Student: The target is a bacterial Hsp20/alpha crystallin family protein: MHPETIAEIEREIARLRRRHAALMREWPDARELVARWAAEATGLCWFVPLEDVVESDIDVEITSEVLVVRAERTWPEPAVLVGILPVPRGFDPEHAVIRFTRETLEVRVRRIHPGTT

The starting nanobody is: QVQLVESGGGLVQTGDSLRLSCAASGRTFENTNMGWFRQAPGKERELVAAIHRSGSTTYYADFAKGRFTISRDNAKNMLYLRMSSLKPEDTAVYYCAASEGVTLGFGIRKYDYWGQGTQVTVSS

Computed backbone of the complex, before any changes:
């Protein structure tokens, strides 16, 4: 059974955050991004506000359990911004659609069909 | 070293569709993230779409959403851009680009290899 409820998804996100907590040590001077998520019929969507960041200064690393968003901001105050976006079971991090609109990065990760792991 | 050669550009009318192709040669095409960029006269080169080396994760610039589709065929070492509902503002030289980095980058500085470009002209 895959996590299908909001509560199950929330518990898996919290677990993955604890499992990957040490990744932020790779960027000790970075500010951690605050991101929100929503479950949709087709997948999990992460919303990552990136105010004052230009598209060309964003990159995303894709792993089996998390997506790592990195951004550099030069104005109004310089910052390196890093967000670690959990991808719980039932969603495929290698099958995602990424958009940057209105200073928000949206990462939509496709739902895996029931019965697959 | 990766060499990239674009093809499929040309003159089309508003509303037409066009498919661009990029043939890659070199060592490890399947290990590269790839993208399409475009440059209109007097403007900076801009990202159109990017695709992860796995072929399933994609990014689209806002102007391309819903009209353009990036895809790749790692068996044939090909990258594609299918463009539909073309507009005069899509007129540009289109460039294929590849990166050996692990991250999917959205700016020109993240891409190591570039083709010479193919012209797309959309008339009213």

Tutor: All structures and binding changes here are computed predictions, unconfirmed by measurement.

Student: Numbering each chain sequentially, binder Thr103 in CDR3 rests against target Asp59 and Glu61. What's the binding outcome of Thr103→Ala?

Tutor: A large predicted improvement, so this becomes the reference, the design to build on and compare against. Alanine keeps both contacts, and binder Tyr60 gains a backbone hydrogen bond with target Ile98. A smaller side chain may let the binder settle closer.

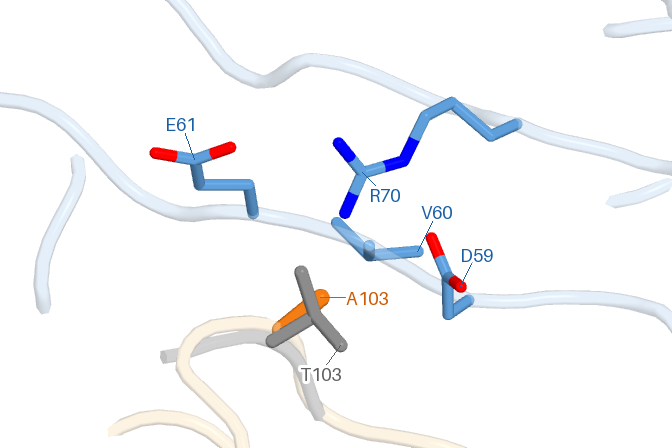
Thr103→Ala beside target Asp59 and Glu61, with the old side chain gray, the new one orange and target residues blue. Here and below, any dashes link polar atoms that lie close in one sampled model; some don't hold up in repeat predictions, and the text doesn't count them.

Student: In CDR2, Tyr59 hydrogen-bonds to target Glu55 and also contacts Ile98, Arg99 and Phe100. Does Tyr59→Gln strengthen the binder's hold?

Tutor: No, predicted binding gets much weaker, and no reliable complex emerges. Glutamine can hydrogen-bond, but probably cannot replace the ring's broad packing surface.

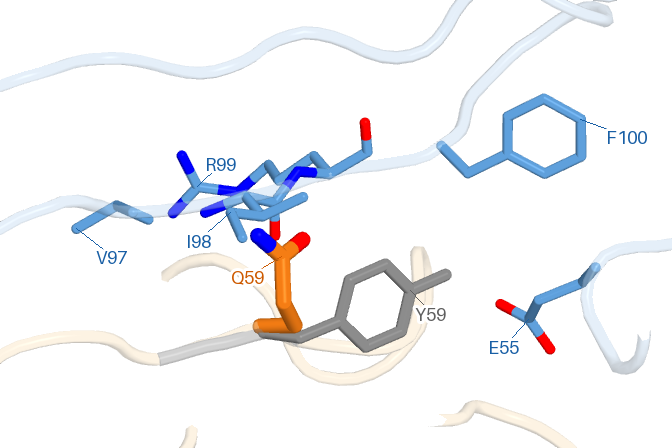
Tyr59→Gln overlaid on the reference pose, near target Glu55, Ile98 and Phe100.

Student: In CDR3, Phe106 lies against target Glu55, Ile58, Val60 and Ile98, pairing backbones with Ile58. How does Phe106→Gln rate for affinity?

Tutor: Strongly negative, the prediction says, and the binder's placement becomes uncertain. A polar amide probably suits this largely hydrophobic patch poorly.

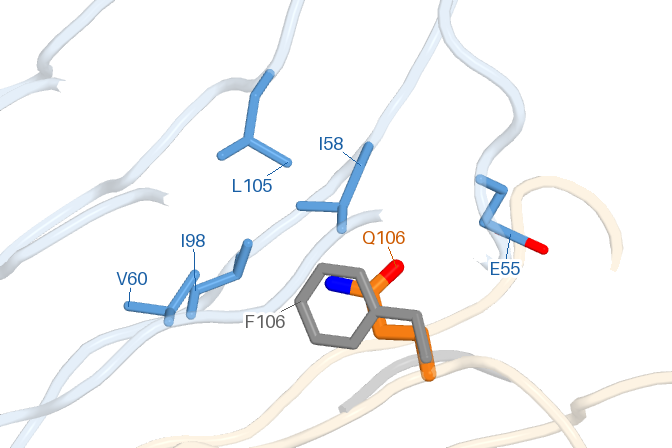
Phe106→Gln overlaid on the reference pose, among target Ile58, Val60 and Ile98.

Student: Binder Ser56 touches target His95, Ala103 meets target Asp59 and Glu61, Leu104 pairs backbones with target Val60, and Gly105 grazes target Ile58 and Asp59. Does Ser56→Arg/Ala103→Ile/Leu104→Arg/Gly105→Arg lose or gain affinity?

Tutor: It loses heavily in predicted affinity, with no dependable pose. The added bulk may obstruct backbone pairing despite the acidic target residues nearby, but no single replacement can be blamed.

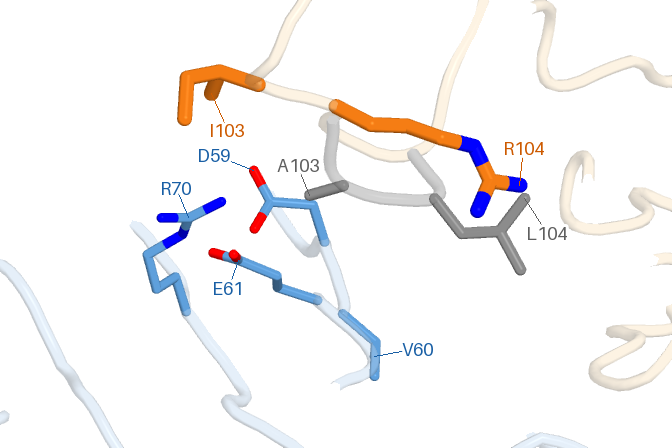
Ala103→Ile/Leu104→Arg overlaid on the reference pose, beside target Asp59, Val60 and Glu61.

Student: What's the outcome of Ala103→Pro, where the binder's alanine meets target Asp59 and Glu61?

Tutor: No meaningful predicted shift, so alanine stays. Proline keeps both contacts and reaches target Arg70. The loop apparently tolerates its constrained backbone, but an extra contact need not bring a gain.

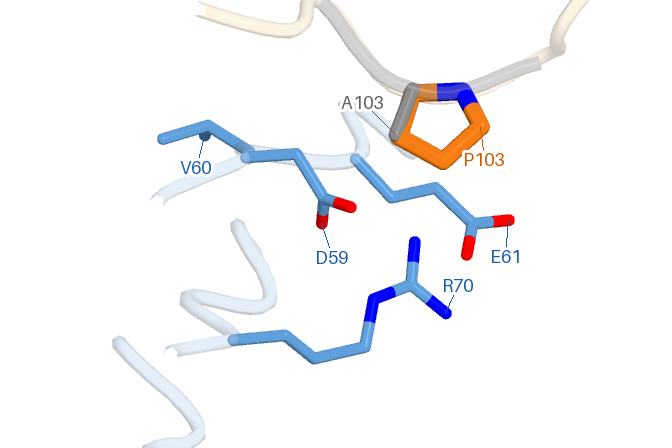
Ala103→Pro beside target Asp59, Glu61 and Arg70.

Student: Binder Thr57 contacts target Ile62 and Ala96 and hydrogen-bonds to the target backbone at Glu94 and Ala96. Ser54 grazes target Glu94, Tyr59 bonds to target Glu55, and Val102 touches target Glu61. Does Ser54→Glu/Thr57→Asn/Tyr59→Phe/Val102→Ile strengthen binding?

Tutor: No, modelled binding is far weaker, without a trustworthy pose. Phenylalanine lacks tyrosine's hydrogen-bonding hydroxyl, and glutamate may repel target Glu94, though these effects cannot be separated.

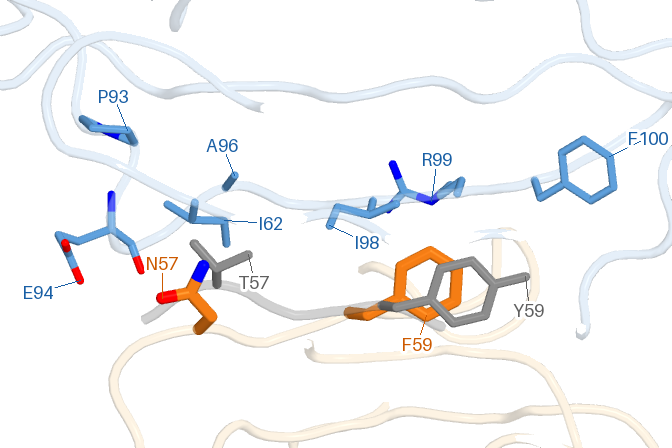
Thr57→Asn/Tyr59→Phe near target Ile62, Ala96, Ile98 and Phe100.

Student: How does Thr57→Arg/Tyr59→Ile/Leu104→Glu/Gly107→Tyr rate? The first three binder residues have the contacts already described, and Gly107 brushes target Ser56.

Tutor: Strongly negative for predicted affinity, with the complex unresolved. Losing the ring at 59 and crowding the snug position 57 are plausible causes among several.

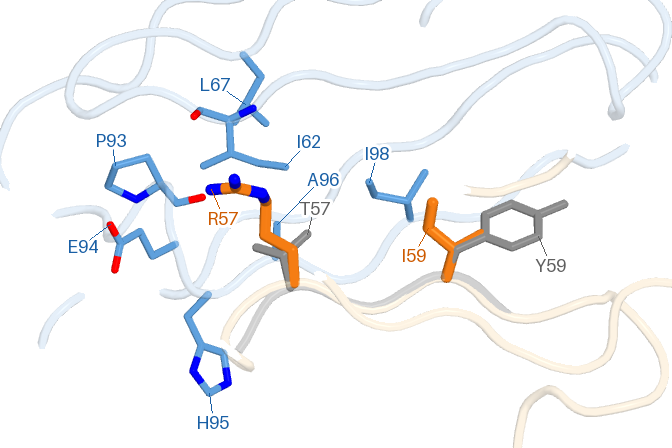
Thr57→Arg/Tyr59→Ile overlaid on the reference pose, near target Ile62, Ala96 and Ile98.

Student: The binder's own Ser56, in CDR2, leans on target His95. Does Ser56→Gly lose or gain affinity?

Tutor: It gains predicted affinity and becomes the reference. The His95 contact gives way to a backbone hydrogen bond with target Ala96. Glycine's flexibility probably lets the loop align with that target strand.

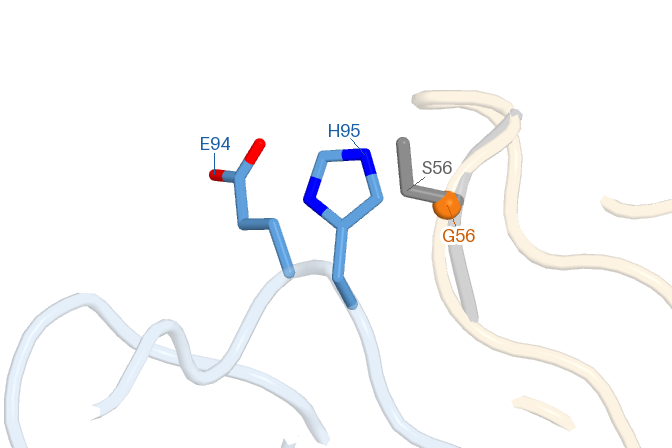
Ser56→Gly beside target Glu94 and His95.

Student: Binder Thr57 now contacts target Ile62, Ala96 and Ile98, and bonds to the target backbone at Pro93, Glu94 and Ala96. What's the outcome of Thr57→His?

Tutor: A large reduction in predicted binding. Histidine touches target Ile62, Glu94 and Ala96, but loses Ile98 and keeps only the hydrogen bond to Pro93. Its ring seems too bulky to sit as threonine does.

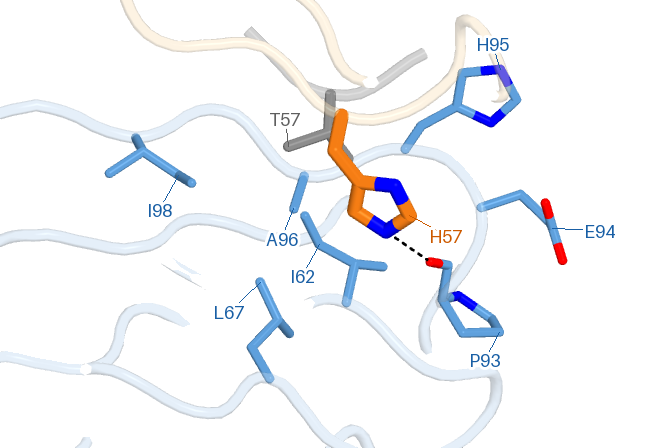
Thr57→His among target Ile62, Pro93, Glu94 and Ala96.

Student: Does Ser54→Tyr/Tyr59→Arg/Gly105→Asn/Phe106→Tyr strengthen the hold? It changes two lightly contacting binder residues and both rings that meet target Glu55 and Ile98.

Tutor: No, computed binding is much weaker, and no credible arrangement emerges. Arginine might repel target Arg99, and a hydroxyl at 106 might suit the hydrophobic patch poorly, but neither is tested alone.

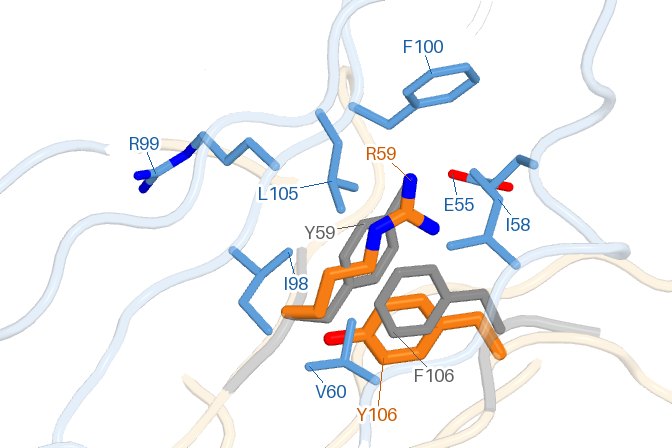
Tyr59→Arg/Phe106→Tyr overlaid on the reference pose, near target Glu55, Ile58, Ile98 and Arg99.

Student: In CDR3, Gly107 only brushes target Ser56. How does Gly107→His rate?

Tutor: Strongly negative, by prediction. Histidine settles against target Ser56, but binder Tyr59 loses target Phe100, and binder Phe106 loses target Glu55 and Val60. A side chain here seems to unseat both rings, so even a lightly contacting glycine can matter.

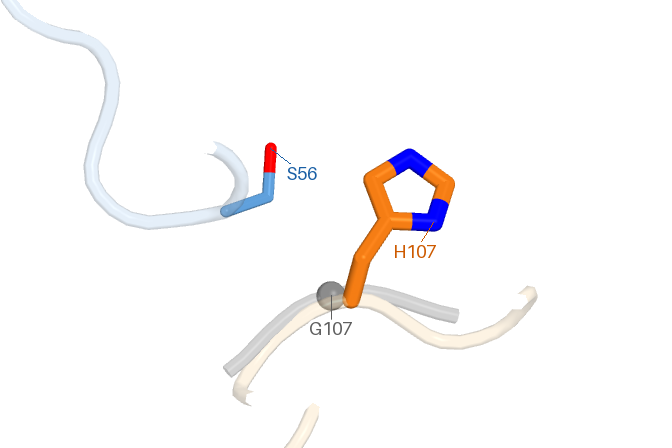
Gly107→His beside target Ser56.

Student: Arg109 in CDR3 has no consistent target contact in this reference. Does Arg109→His lose or gain affinity?

Tutor: Neither is predicted, so arginine stays. Histidine skims target Ser56 and Asp57, while binder Tyr60 loses contact with target Val97. Position 109 appears to contribute little here.

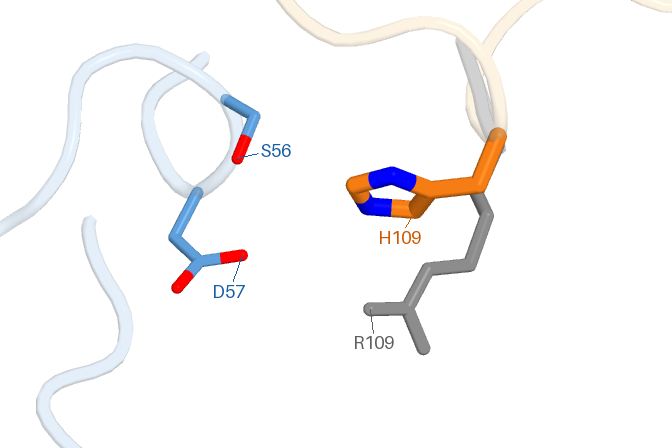
Arg109→His beside target Ser56 and Asp57.

Student: Binder Thr57 bonds to the target backbone, Thr58 pairs backbones with target Ala96 and Ile98, Val102 touches target Glu61, and Lys110 forms a salt bridge with target Asp59. What's the outcome of Thr57→Val/Thr58→Val/Val102→Pro/Lys110→Arg?

Tutor: A predicted improvement, and all four enter the reference. Val57 gives up threonine's hydrogen bonds but fits against target Ile62, Glu94, Ala96 and Ile98. Val58 keeps the pairing and adds target Val97. Pro102 only grazes target Glu61, while Arg110 keeps the salt bridge and adds packing there. Binder Ala103 and Phe106 lose target Asp59 and Val60, respectively. Valine's shape and strand preference may suit this surface, but the credit belongs to the set.

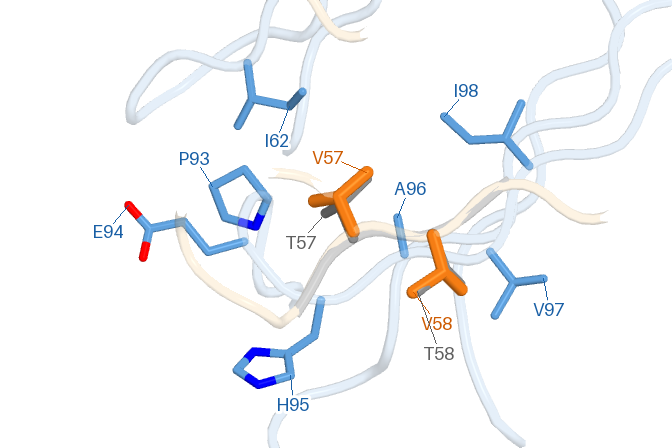
Thr57→Val/Thr58→Val beside target Ile62, Ala96, Val97 and Ile98.

Student: Does Ser54→Glu/Val57→Pro/Tyr59→Val/Pro102→Ala strengthen binding? Binder Val57 and Tyr59 both rest on target Ile98 and its surroundings, while Ser54 and Pro102 skim target Glu94 and Glu61.

Tutor: No, predicted binding gets weaker. Val59 retains only target Ile98, and Glu54 sits near the like-charged target Glu94. Pro57 reaches target Leu67, Ala102 changes little, and Phe106 trades target Ile98 for Leu105. Binder Gly56 loses its backbone bond, and Ala103 its contact with target Glu61. Lost ring packing and charge repulsion may both contribute.

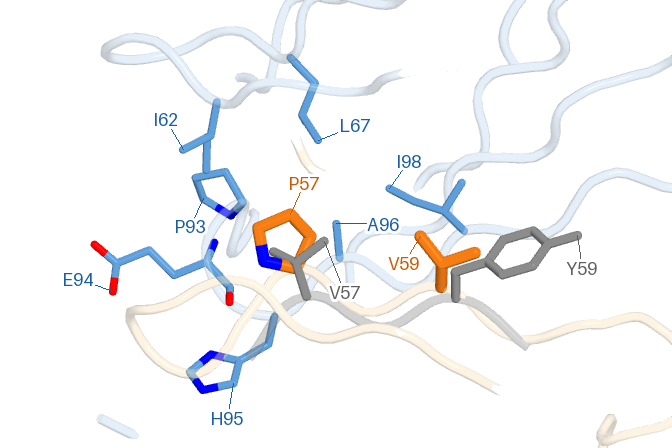
Val57→Pro/Tyr59→Val near target Ile62, Leu67, Ala96 and Ile98.

Student: How does Ser54→Arg/Tyr59→Lys/Leu104→His/Gly105→Asn rate? Binder Tyr59 spans target Glu55 and Ile98 through Phe100, Leu104 pairs with target Val60, and the other two make glancing contacts.

Tutor: Strongly negative for expected affinity, with no reliable pose to explain it. Losing Tyr59 is a reasonable suspect, given the result with glutamine alone.

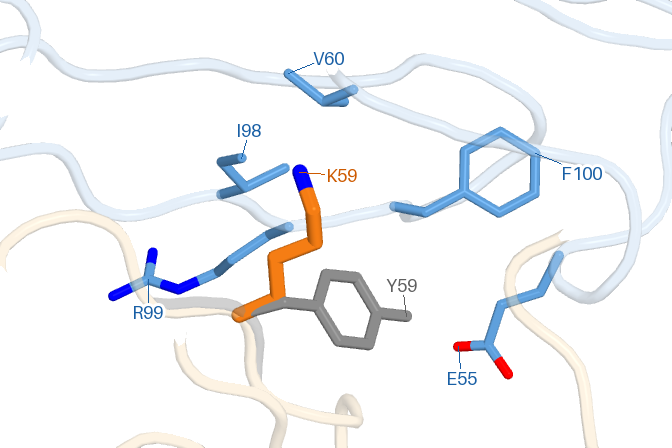
Tyr59→Lys overlaid on the reference pose, near target Glu55, Ile98 and Arg99.

Student: Binder Gly56, Leu104 and Phe106 pair backbones with target Ala96, Val60 and Ile58, respectively, and Tyr59 bonds to target Glu55. Does Gly56→Val/Tyr59→His/Leu104→Arg/Phe106→Gly lose or gain affinity?

Tutor: A large loss is predicted, and the binder finds no convincing position. Giving up the flexible glycine and both original rings probably undermines pairing and packing together.

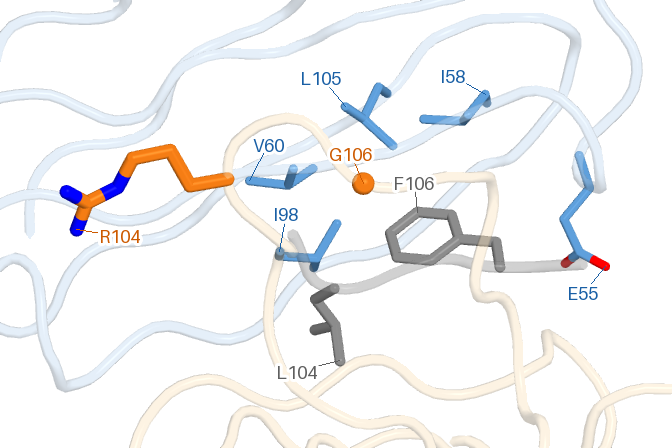
Leu104→Arg/Phe106→Gly overlaid on the reference pose, near target Ile58, Val60 and Ile98.

Student: Binder Val58 pairs with target Ala96 and Ile98 and touches target Val97. What's the outcome of Val58→Met?

Tutor: No meaningful shift in predicted binding, so valine stays. Methionine loses the Val97 contact but keeps the hydrogen bonds, suggesting that the backbone matters most here.

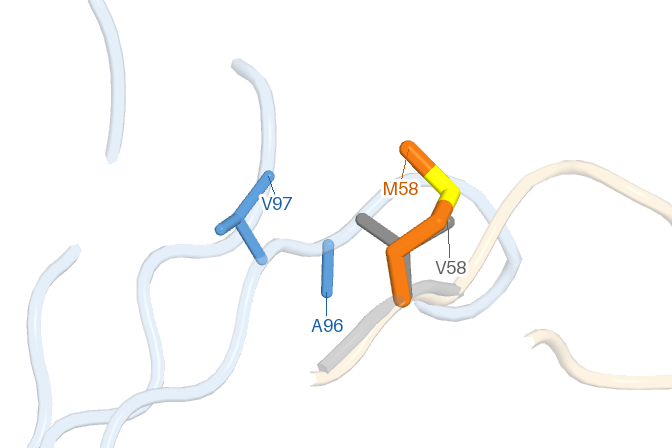
Val58→Met beside target Ala96 and Val97.

Student: Which design is best overall?

Tutor: The one carrying Ser56→Gly/Thr57→Val/Thr58→Val/Val102→Pro/Thr103→Ala/Lys110→Arg. It is predicted to bind far better than the start, with a confidently modelled interface: QVQLVESGGGLVQTGDSLRLSCAASGRTFENTNMGWFRQAPGKERELVAAIHRSGGVVYYADFAKGRFTISRDNAKNMLYLRMSSLKPEDTAVYYCAASEGPALGFGIRRYDYWGQGTQVTVSS

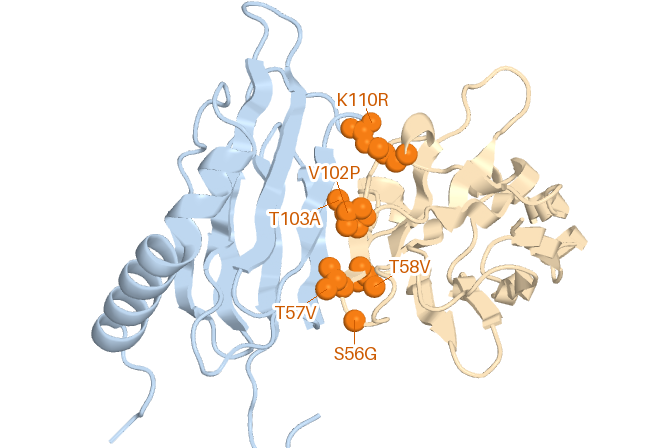
The final complex, with the target pale blue, the binder pale orange and side chains that differ from the start as orange spheres.

Student: What does this target want from a binder?

Tutor: The predictions favor backbone pairing along two target strands. Binder positions 56, 58 and 60 pair with target Ala96 and Ile98, while binder 104 and 106 pair with target Val60 and Ile58. Two aromatic side chains appear to anchor this arrangement: binder Tyr59, which bonds to target Glu55 and covers Ile98 through Phe100, and binder Phe106, against target Ile58 and Ile98.

Around them, the predictions favor compact binder residues: glycine at 56 and 107, valine or threonine at 57, and alanine or proline at 103. Binder Arg109 and Arg110 form salt bridges with target Asp57 and Asp59 in the final model, although 109 tolerates histidine, much as 58 tolerates methionine. The predictions argue against replacing either ring with a polar chain, adding bulk at 57 or 107 and, less certainly because those replacements come only in groups, putting charged or larger polar residues at 104 and 105.